# Mutating a nanobody against a Brachyspira sulfurtransferase

The target is a sulfurtransferase from Brachyspira, possibly a single domain of it.

Target sequence: MLKSLNVQEAADLIKSGNDIKLLDVRSKMEVNMTGAIEGSILIDLNDPKAENLVNGLDKSEKYLLYCATGARSEALANYMDRNGFNEIYYLIYAGHSQLAMALAK

Starting nanobody, numbered sequentially rather than by an antibody scheme: EVQLVESGGGVVQPGGSLRLSCAASGFTGRIYIGYWYRQAAGIERELIASIIGGSLISYVDSVKGRFTISRDNSENTMYLQMNSLRAEDTGLYYCTAVVIDDDGDPGSEKRYWGQGTLVTVSS

Modelled complex:
């Protein structure tokens, strides 16, 4: 299952306590500048090891992907859906800053 | 101004091959995410291939094993190698890309579309 979420839907999913795994799909530099949402797994798509990191994830888990604007999250989510991942959500048209703000309320 | 220009379309017989190119110009960064879409007459535009970073590649099932997406070493041109072409592959092929400029600014990600290149597979 592959589904896009807006900021509030993503925040609600995280707050639900439903064992969601967070993927921060930003570059290492971006994460160094801002930090990641607590508990996020960091996937820098330009890292040569990115494919191995993604394919090493437990494909039966539930994932929520976010990046800076949604473009990278959409791309990786589609890749994961075609590679046997069971349940994938991604934040679209928004990113880390909007999601972090929604979570802080 | 960034532009994406597709080329390499044409008329080919079933079983033939074509190589499409998508050249990005007018920018000093790189293609970060590349996509190929196709649109047959009367049908919505369909995503058929993607390349993310250097190694994450995916295809729609109808083209797996026949089409190959790639980028050149400079990351400003991407390709779609189309082998074993079938009549149902006829359509207008578009590239789209998300580019990032060289300074790495997170807000610099921009998505661009090309004008399309026509592929006709007919006997």

All structures and binding outcomes here are computed predictions, not measurements.

## 1. I33M

Predicted binding strength for the I33M variant seems level with the reference, meaning the best design so far, which for now is the starting nanobody. In the binder's CDR1, Ile33 rests against target Arg72 and Ala75. Methionine keeps only Ala75, while a backbone hydrogen bond appears between binder Gly54 and target Leu45. The loss and gain may cancel, and the mutation is not kept.

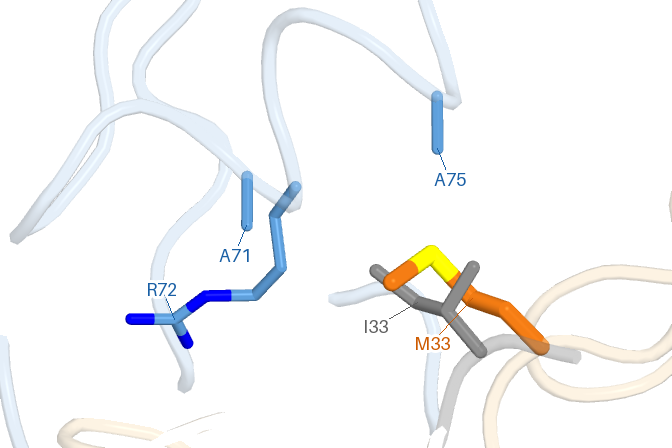
I33M beside target Ala71, Arg72 and Ala75, with the old side chain gray, the new one orange and target residues blue. These views use one predicted model apiece and draw its polar contacts as dashes; a bond that most other predictions lack is treated as absent in the text.

## 2. L56H

According to the structural model, L56H greatly decreases binding to the target. Leu56, in CDR2, lies against target Glu51 and Tyr79. With histidine, the binder cannot be placed reliably, so there are no new contacts to inspect. A rigid, polar ring plausibly fits this helical surface less well than an aliphatic chain. Leucine stays.

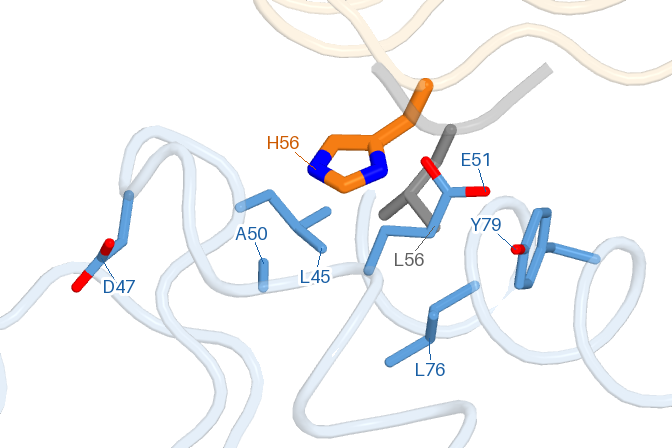
L56H among target Leu45, Glu51, Leu76 and Tyr79.

## 3. S58R

If S58R is introduced into the binder, binding is expected to weaken. Binder Ser58 touches target Tyr79 and hydrogen-bonds to target Arg82. The variant yields no trustworthy complex, but a long, positive side chain near that arginine could bring both crowding and repulsion. The reference is unchanged.

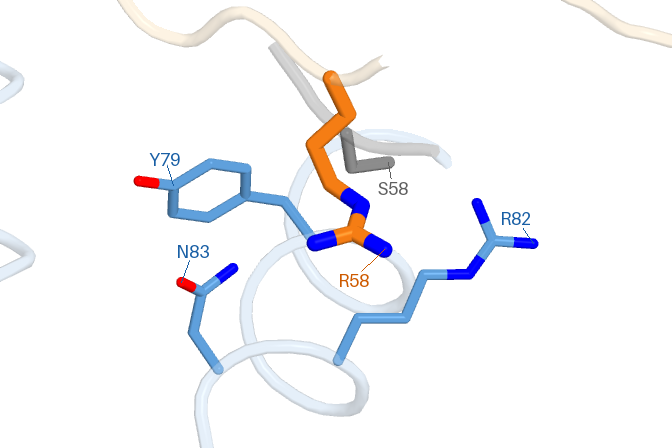
S58R near target Tyr79, Arg82 and Asn83.

## 4. Y59F+P106E

With Y59F+P106E, this binder is predicted to grip the target about the same. Binder residue 59 only grazes target Arg82, with or without its hydroxyl. In CDR3, Pro106 leans on target Glu30, whereas the new glutamate meets target Ala68. Neither position looks decisive, although opposing effects could be hidden in the pair. Neither mutation is retained.

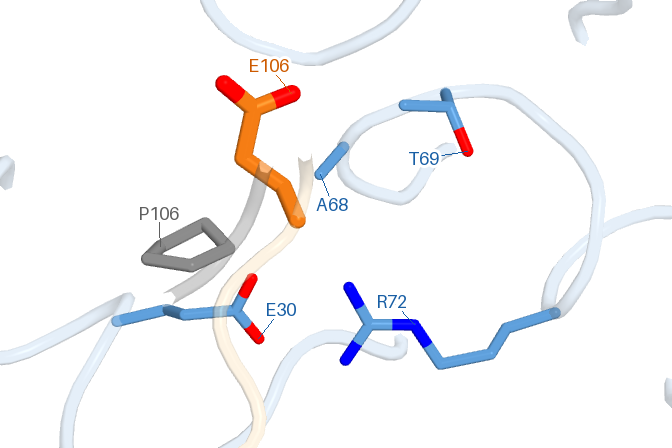
P106E with target Glu30, Ala68, Thr69 and Arg72.

## 5. R30N+I52V+L56M

A note on R30N+I52V+L56M: it improves predicted affinity for the target. Binder Asn30 settles against target Asn46, which Arg30 hardly reached, and Val52 preserves isoleucine's contacts with target Leu45 and Ala75. Met56 keeps target Glu51 and Tyr79 and adds Val54 and Leu76. Elsewhere, binder Glu109 gains hydrogen bonds to the target backbone at Thr69 and Arg72, while binder Arg111 loses its salt bridge to target Glu74.

Flexible methionine reaching further into a hydrophobic patch is an attractive explanation, but the mutations arrive together and share the credit. This variant becomes the reference.

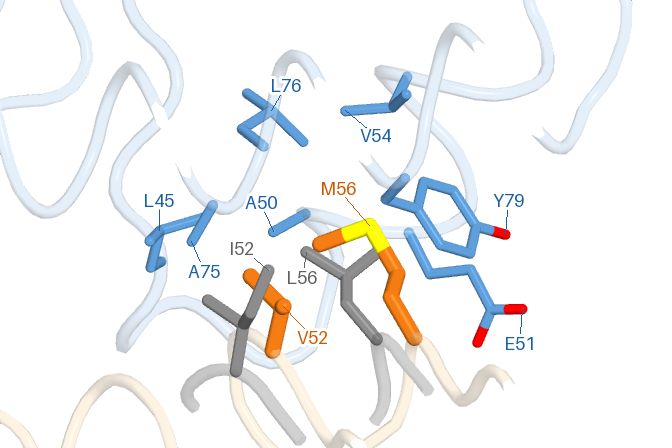
L56M and I52V against target Leu45, Glu51, Val54, Ala75, Leu76 and Tyr79.

## 6. N30G+V52Y+S55E

Predicted binding strength for the N30G+V52Y+S55E variant seems far lower than for the reference, and no dependable binding arrangement emerges. Each mutation is suspect. Glycine removes the side chain that touched target Asn46. Tyrosine may be too large for valine's place against target Leu45 and Ala75. Glutamate replaces a serine that hydrogen-bonds to target Glu51, potentially setting acid against acid. Their effects cannot be separated, and all are dropped.

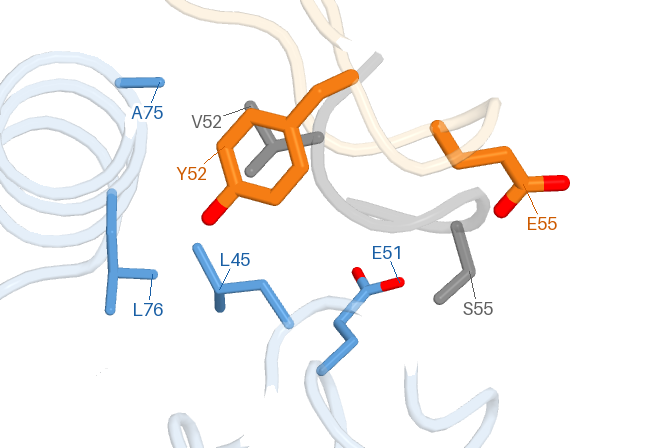
V52Y and S55E near target Leu45, Glu51, Ala75 and Leu76.

## 7. G53E

According to the structural model, G53E decreases binding to the target. Gly53, in CDR2, just brushes target Leu45, and the variant's placement is uncertain. Glutamate may push a charge toward that nonpolar residue, or the loop may need glycine's backbone freedom. Glycine remains.

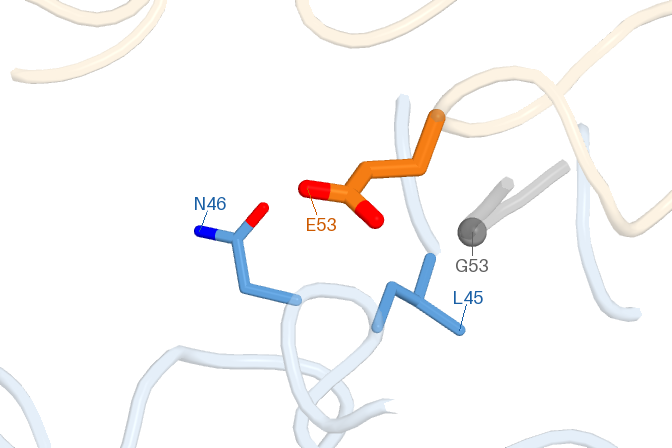
G53E beside target Leu45 and Asn46.

## 8. M56I

If M56I is introduced, binding is expected to weaken sharply. Binder Met56 spans target Glu51, Val54, Leu76 and Tyr79, whereas the isoleucine variant has no reliable docked structure. Leucine was tolerated here in the starting design, so shape probably matters as well as hydrophobicity: isoleucine branches next to the backbone and lacks methionine's reach. Methionine stays.

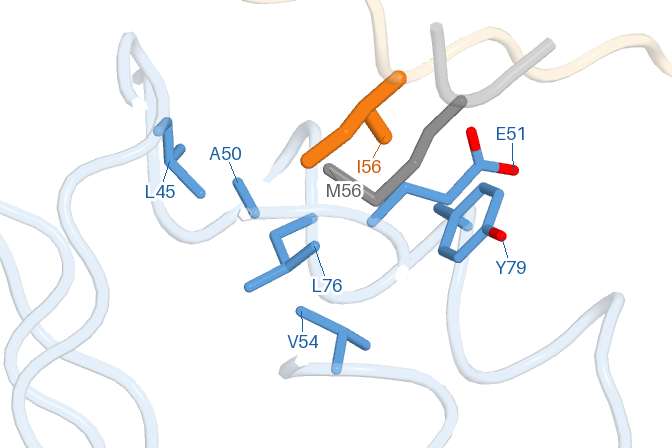
M56I among target Glu51, Val54, Leu76 and Tyr79.

## 9. V99I

With V99I, this binder is predicted to grip the target far better. Neither valine nor isoleucine at this CDR3 position makes a persistent target contact, so the contacts do not explain the gain. An effect on the loop's shape is possible, but remains a guess. The variant becomes the reference.

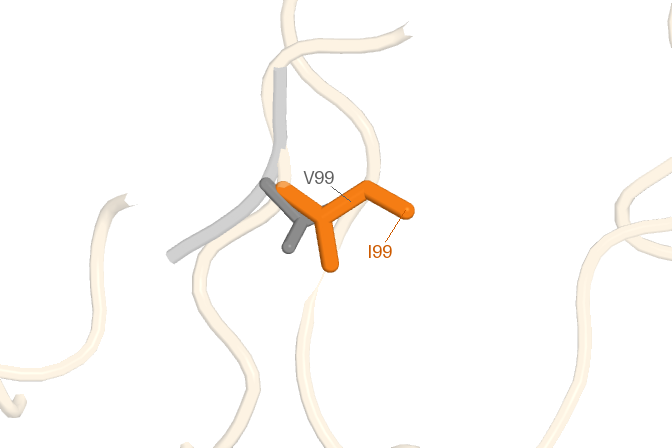
V99I, with no target residue close enough to be drawn.

## 10. I33V

As for I33V, it improves computed affinity for the target. In the current reference, binder Ile33 touches target Leu45, Arg72 and Ala75, and valine retains only Ala75. Binder Glu109 gains packing against target Ala71, while binder Asn30 loses a hydrogen bond to target Asn46.

Since the longer methionine brought no benefit earlier, a smaller side chain may let neighboring residues seat more comfortably, even as its own contacts shrink. I33V is carried forward.

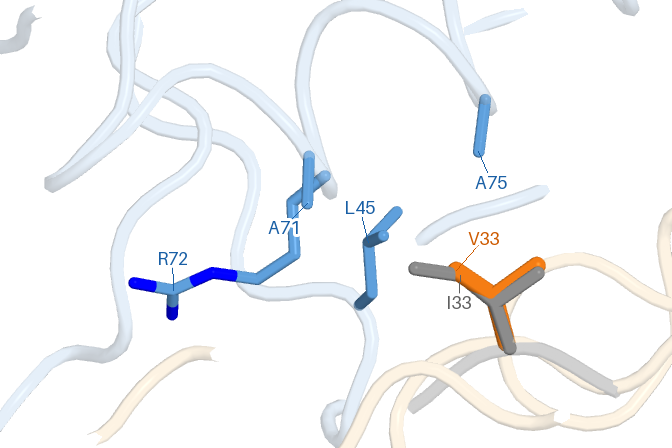
I33V with target Leu45, Ala71, Arg72 and Ala75.

## 11. Y32S+S55F+M56W

Modelled binding strength for the Y32S+S55F+M56W variant seems far lower than for the reference. Binder Tyr32 covers target Leu45, Asn46 and Arg72, but serine reaches only Arg72. Phe55 trades serine's hydrogen bond to target Glu51 for packing against target Pro48 and Glu51. Trp56 touches the same residues as methionine, and binder Ser58 gains a hydrogen bond to target Arg82.

The lost tyrosine ring, the lost hydrogen bond or the extra bulk in CDR2 could each be responsible. None of the mutations is kept.

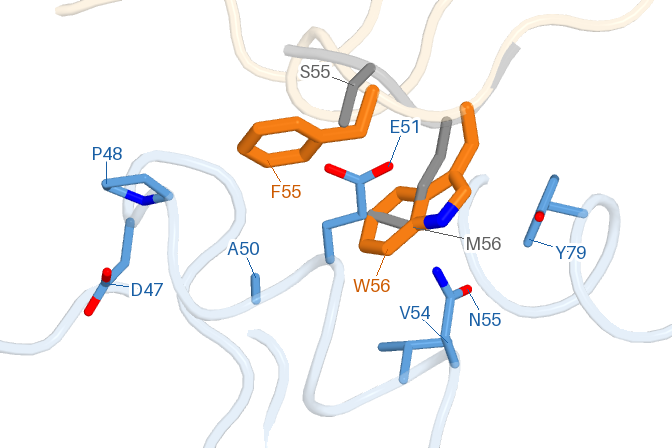
M56W and S55F near target Pro48, Ala50, Glu51, Val54 and Tyr79.

## 12. Y32D

According to the structural model, Y32D decreases binding to the target. Aspartate still touches target Leu45 and Arg72, and replaces tyrosine's packing against target Asn46 with a hydrogen bond. That bond apparently cannot repay the loss of a broad aromatic surface, perhaps because partly burying a carboxylate also strips it of water. The binder keeps Tyr32.

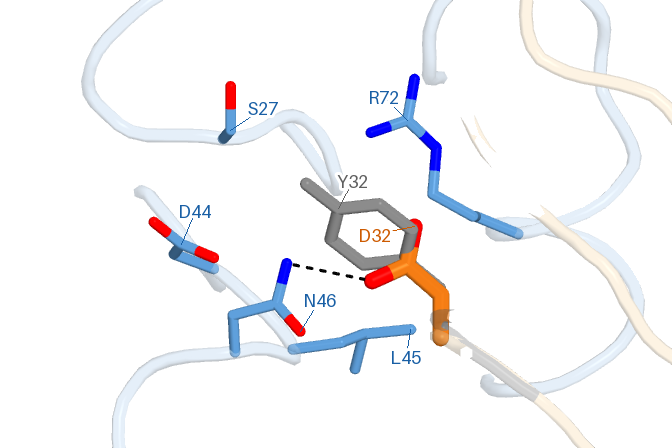
Y32D among target Ser27, Leu45, Asn46 and Arg72.

## 13. I100F+E109Y

If I100F+E109Y is introduced, binding is expected to weaken greatly. Binder Ile100 rests on target Arg72, while phenylalanine finds no lasting contact. Binder Glu109 forms a salt bridge with that arginine and hydrogen-bonds to target Thr69 and to the backbone of both residues. Tyrosine gives up this network, instead touching target Ala71, Ile92 and Tyr93 and hydrogen-bonding to Glu74.

A carboxylate suits a site where a loop enters a helix and backbone NH groups are typically free. Losing it is a likely cause, though I100F may contribute. The reference stands.

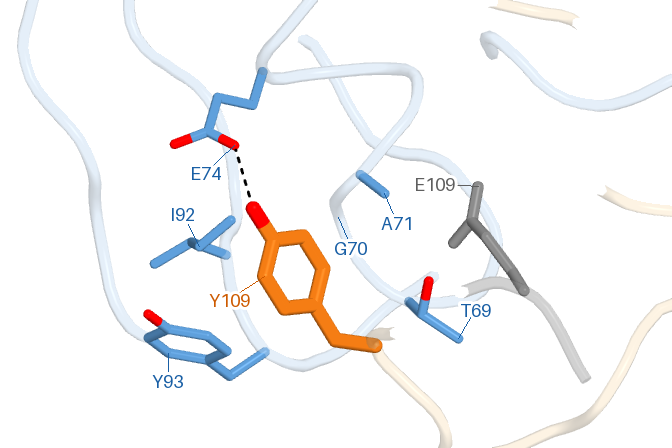
E109Y, with the old binder laid onto the new pose, near target Thr69, Ala71, Glu74, Ile92 and Tyr93.

## 14. S58H+I100V

With S58H+I100V, this binder is predicted to grip the target better. Both positions keep their partners, His58 against target Arg82 and Val100 against target Arg72. The new contacts lie elsewhere: target Asn46 hydrogen-bonds to the backbone of binder Ile31 and to the binder's framework residue Arg71, and binder Tyr32 reaches target Ser27.

This suggests a small adjustment in how the whole nanobody sits, which cannot be assigned to either mutation alone. Both enter the reference.

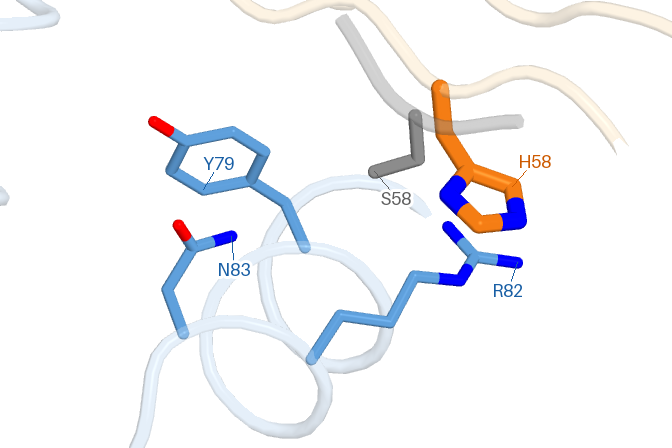
S58H beside target Tyr79, Arg82 and Asn83.

## 15. H58Y

A note on H58Y: it weakens predicted affinity for the target. Tyrosine still lies against target Arg82, but the hydrogen bonds from binder Ile31 and Arg71 to target Asn46 disappear, as does binder Tyr32's contact with target Ser27. Binder Asn30 touches Asn46 instead. The larger ring may undo the seating just gained, so histidine stays.

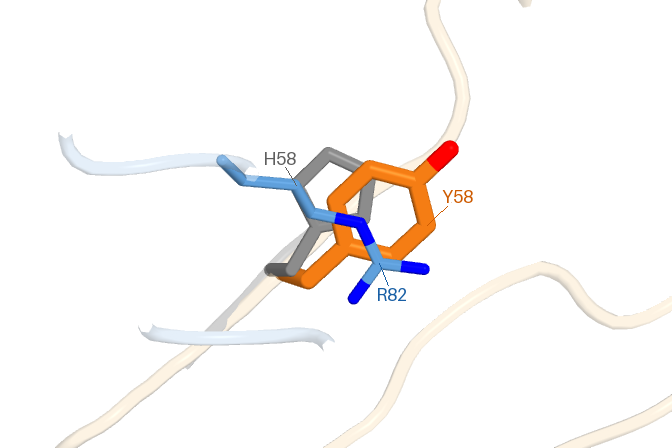
H58Y next to target Arg82.

## 16. V100R

Computed binding strength for the V100R variant seems lower than for the reference. Valine sits against target Arg72, whereas arginine forms a salt bridge with target Glu30 but brings its positive charge close to Arg72. Binder Glu109 also loses its packing against target Ala68 and a hydrogen bond to the Thr69 backbone, and binder Tyr32 loses target Ser27. Repulsion and disturbed neighbors probably outweigh the new salt bridge, and valine is retained.

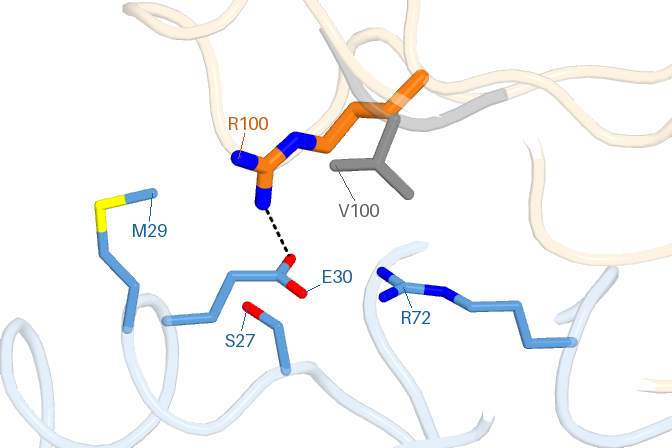
V100R with target Ser27, Met29, Glu30 and Arg72.

## The resulting design

The best design overall is variant 14, which carries R30N+I33V+I52V+L56M+S58H+V99I+I100V. It is predicted to bind far better than the starting nanobody, and its interface is modelled with confidence.

Final sequence: EVQLVESGGGVVQPGGSLRLSCAASGFTGNIYVGYWYRQAAGIERELIASIVGGSMIHYVDSVKGRFTISRDNSENTMYLQMNSLRAEDTGLYYCTAVIVDDDGDPGSEKRYWGQGTLVTVSS

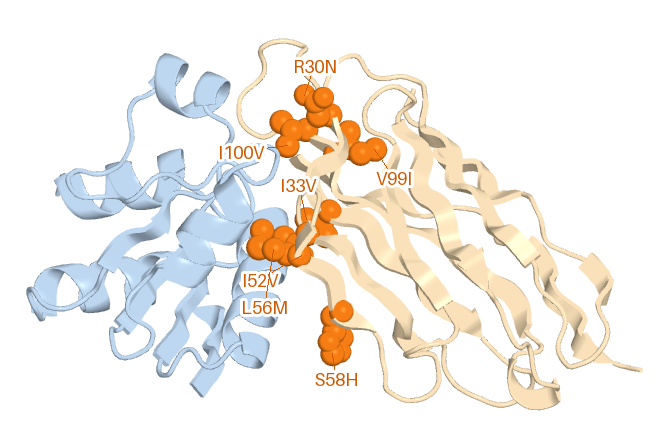
The whole final complex, with the target pale blue, the binder pale orange and side chains that differ from the start as orange spheres.

## What this target wants from a binder

In CDR2, the predictions favor a flexible hydrophobic Met56 across target Ala50, Glu51, Val54, Leu76 and Tyr79, with compact Val52 against target Leu45, Ala75 and Leu76. They also favor keeping Gly53, a small hydrogen-bonding Ser55 by target Glu51, and His58 by target Arg82.

In CDR1, they favor aromatic Tyr32 over target Ser27, Leu45, Asn46 and Arg72, and small Val33 on target Ala75. The binder's Ile31 backbone and framework Arg71 supply hydrogen bonds to target Asn46.

In CDR3, they favor acidic Glu109 against the target stretch from Ala68 to Arg72, with nonpolar Val98 on target Ala71 and Val100 on target Arg72. Binder Ile99 brings a large predicted gain without steady contact.

The predictions disfavor histidine or isoleucine at binder position 56, acids at 32 or 53, tyrosine at 58, and arginine at 58 or 100, where it would neighbor a target arginine. Aromatics at 52, 55, 100 and 109, and tryptophan at 56, also merit caution, although they appear only in combinations.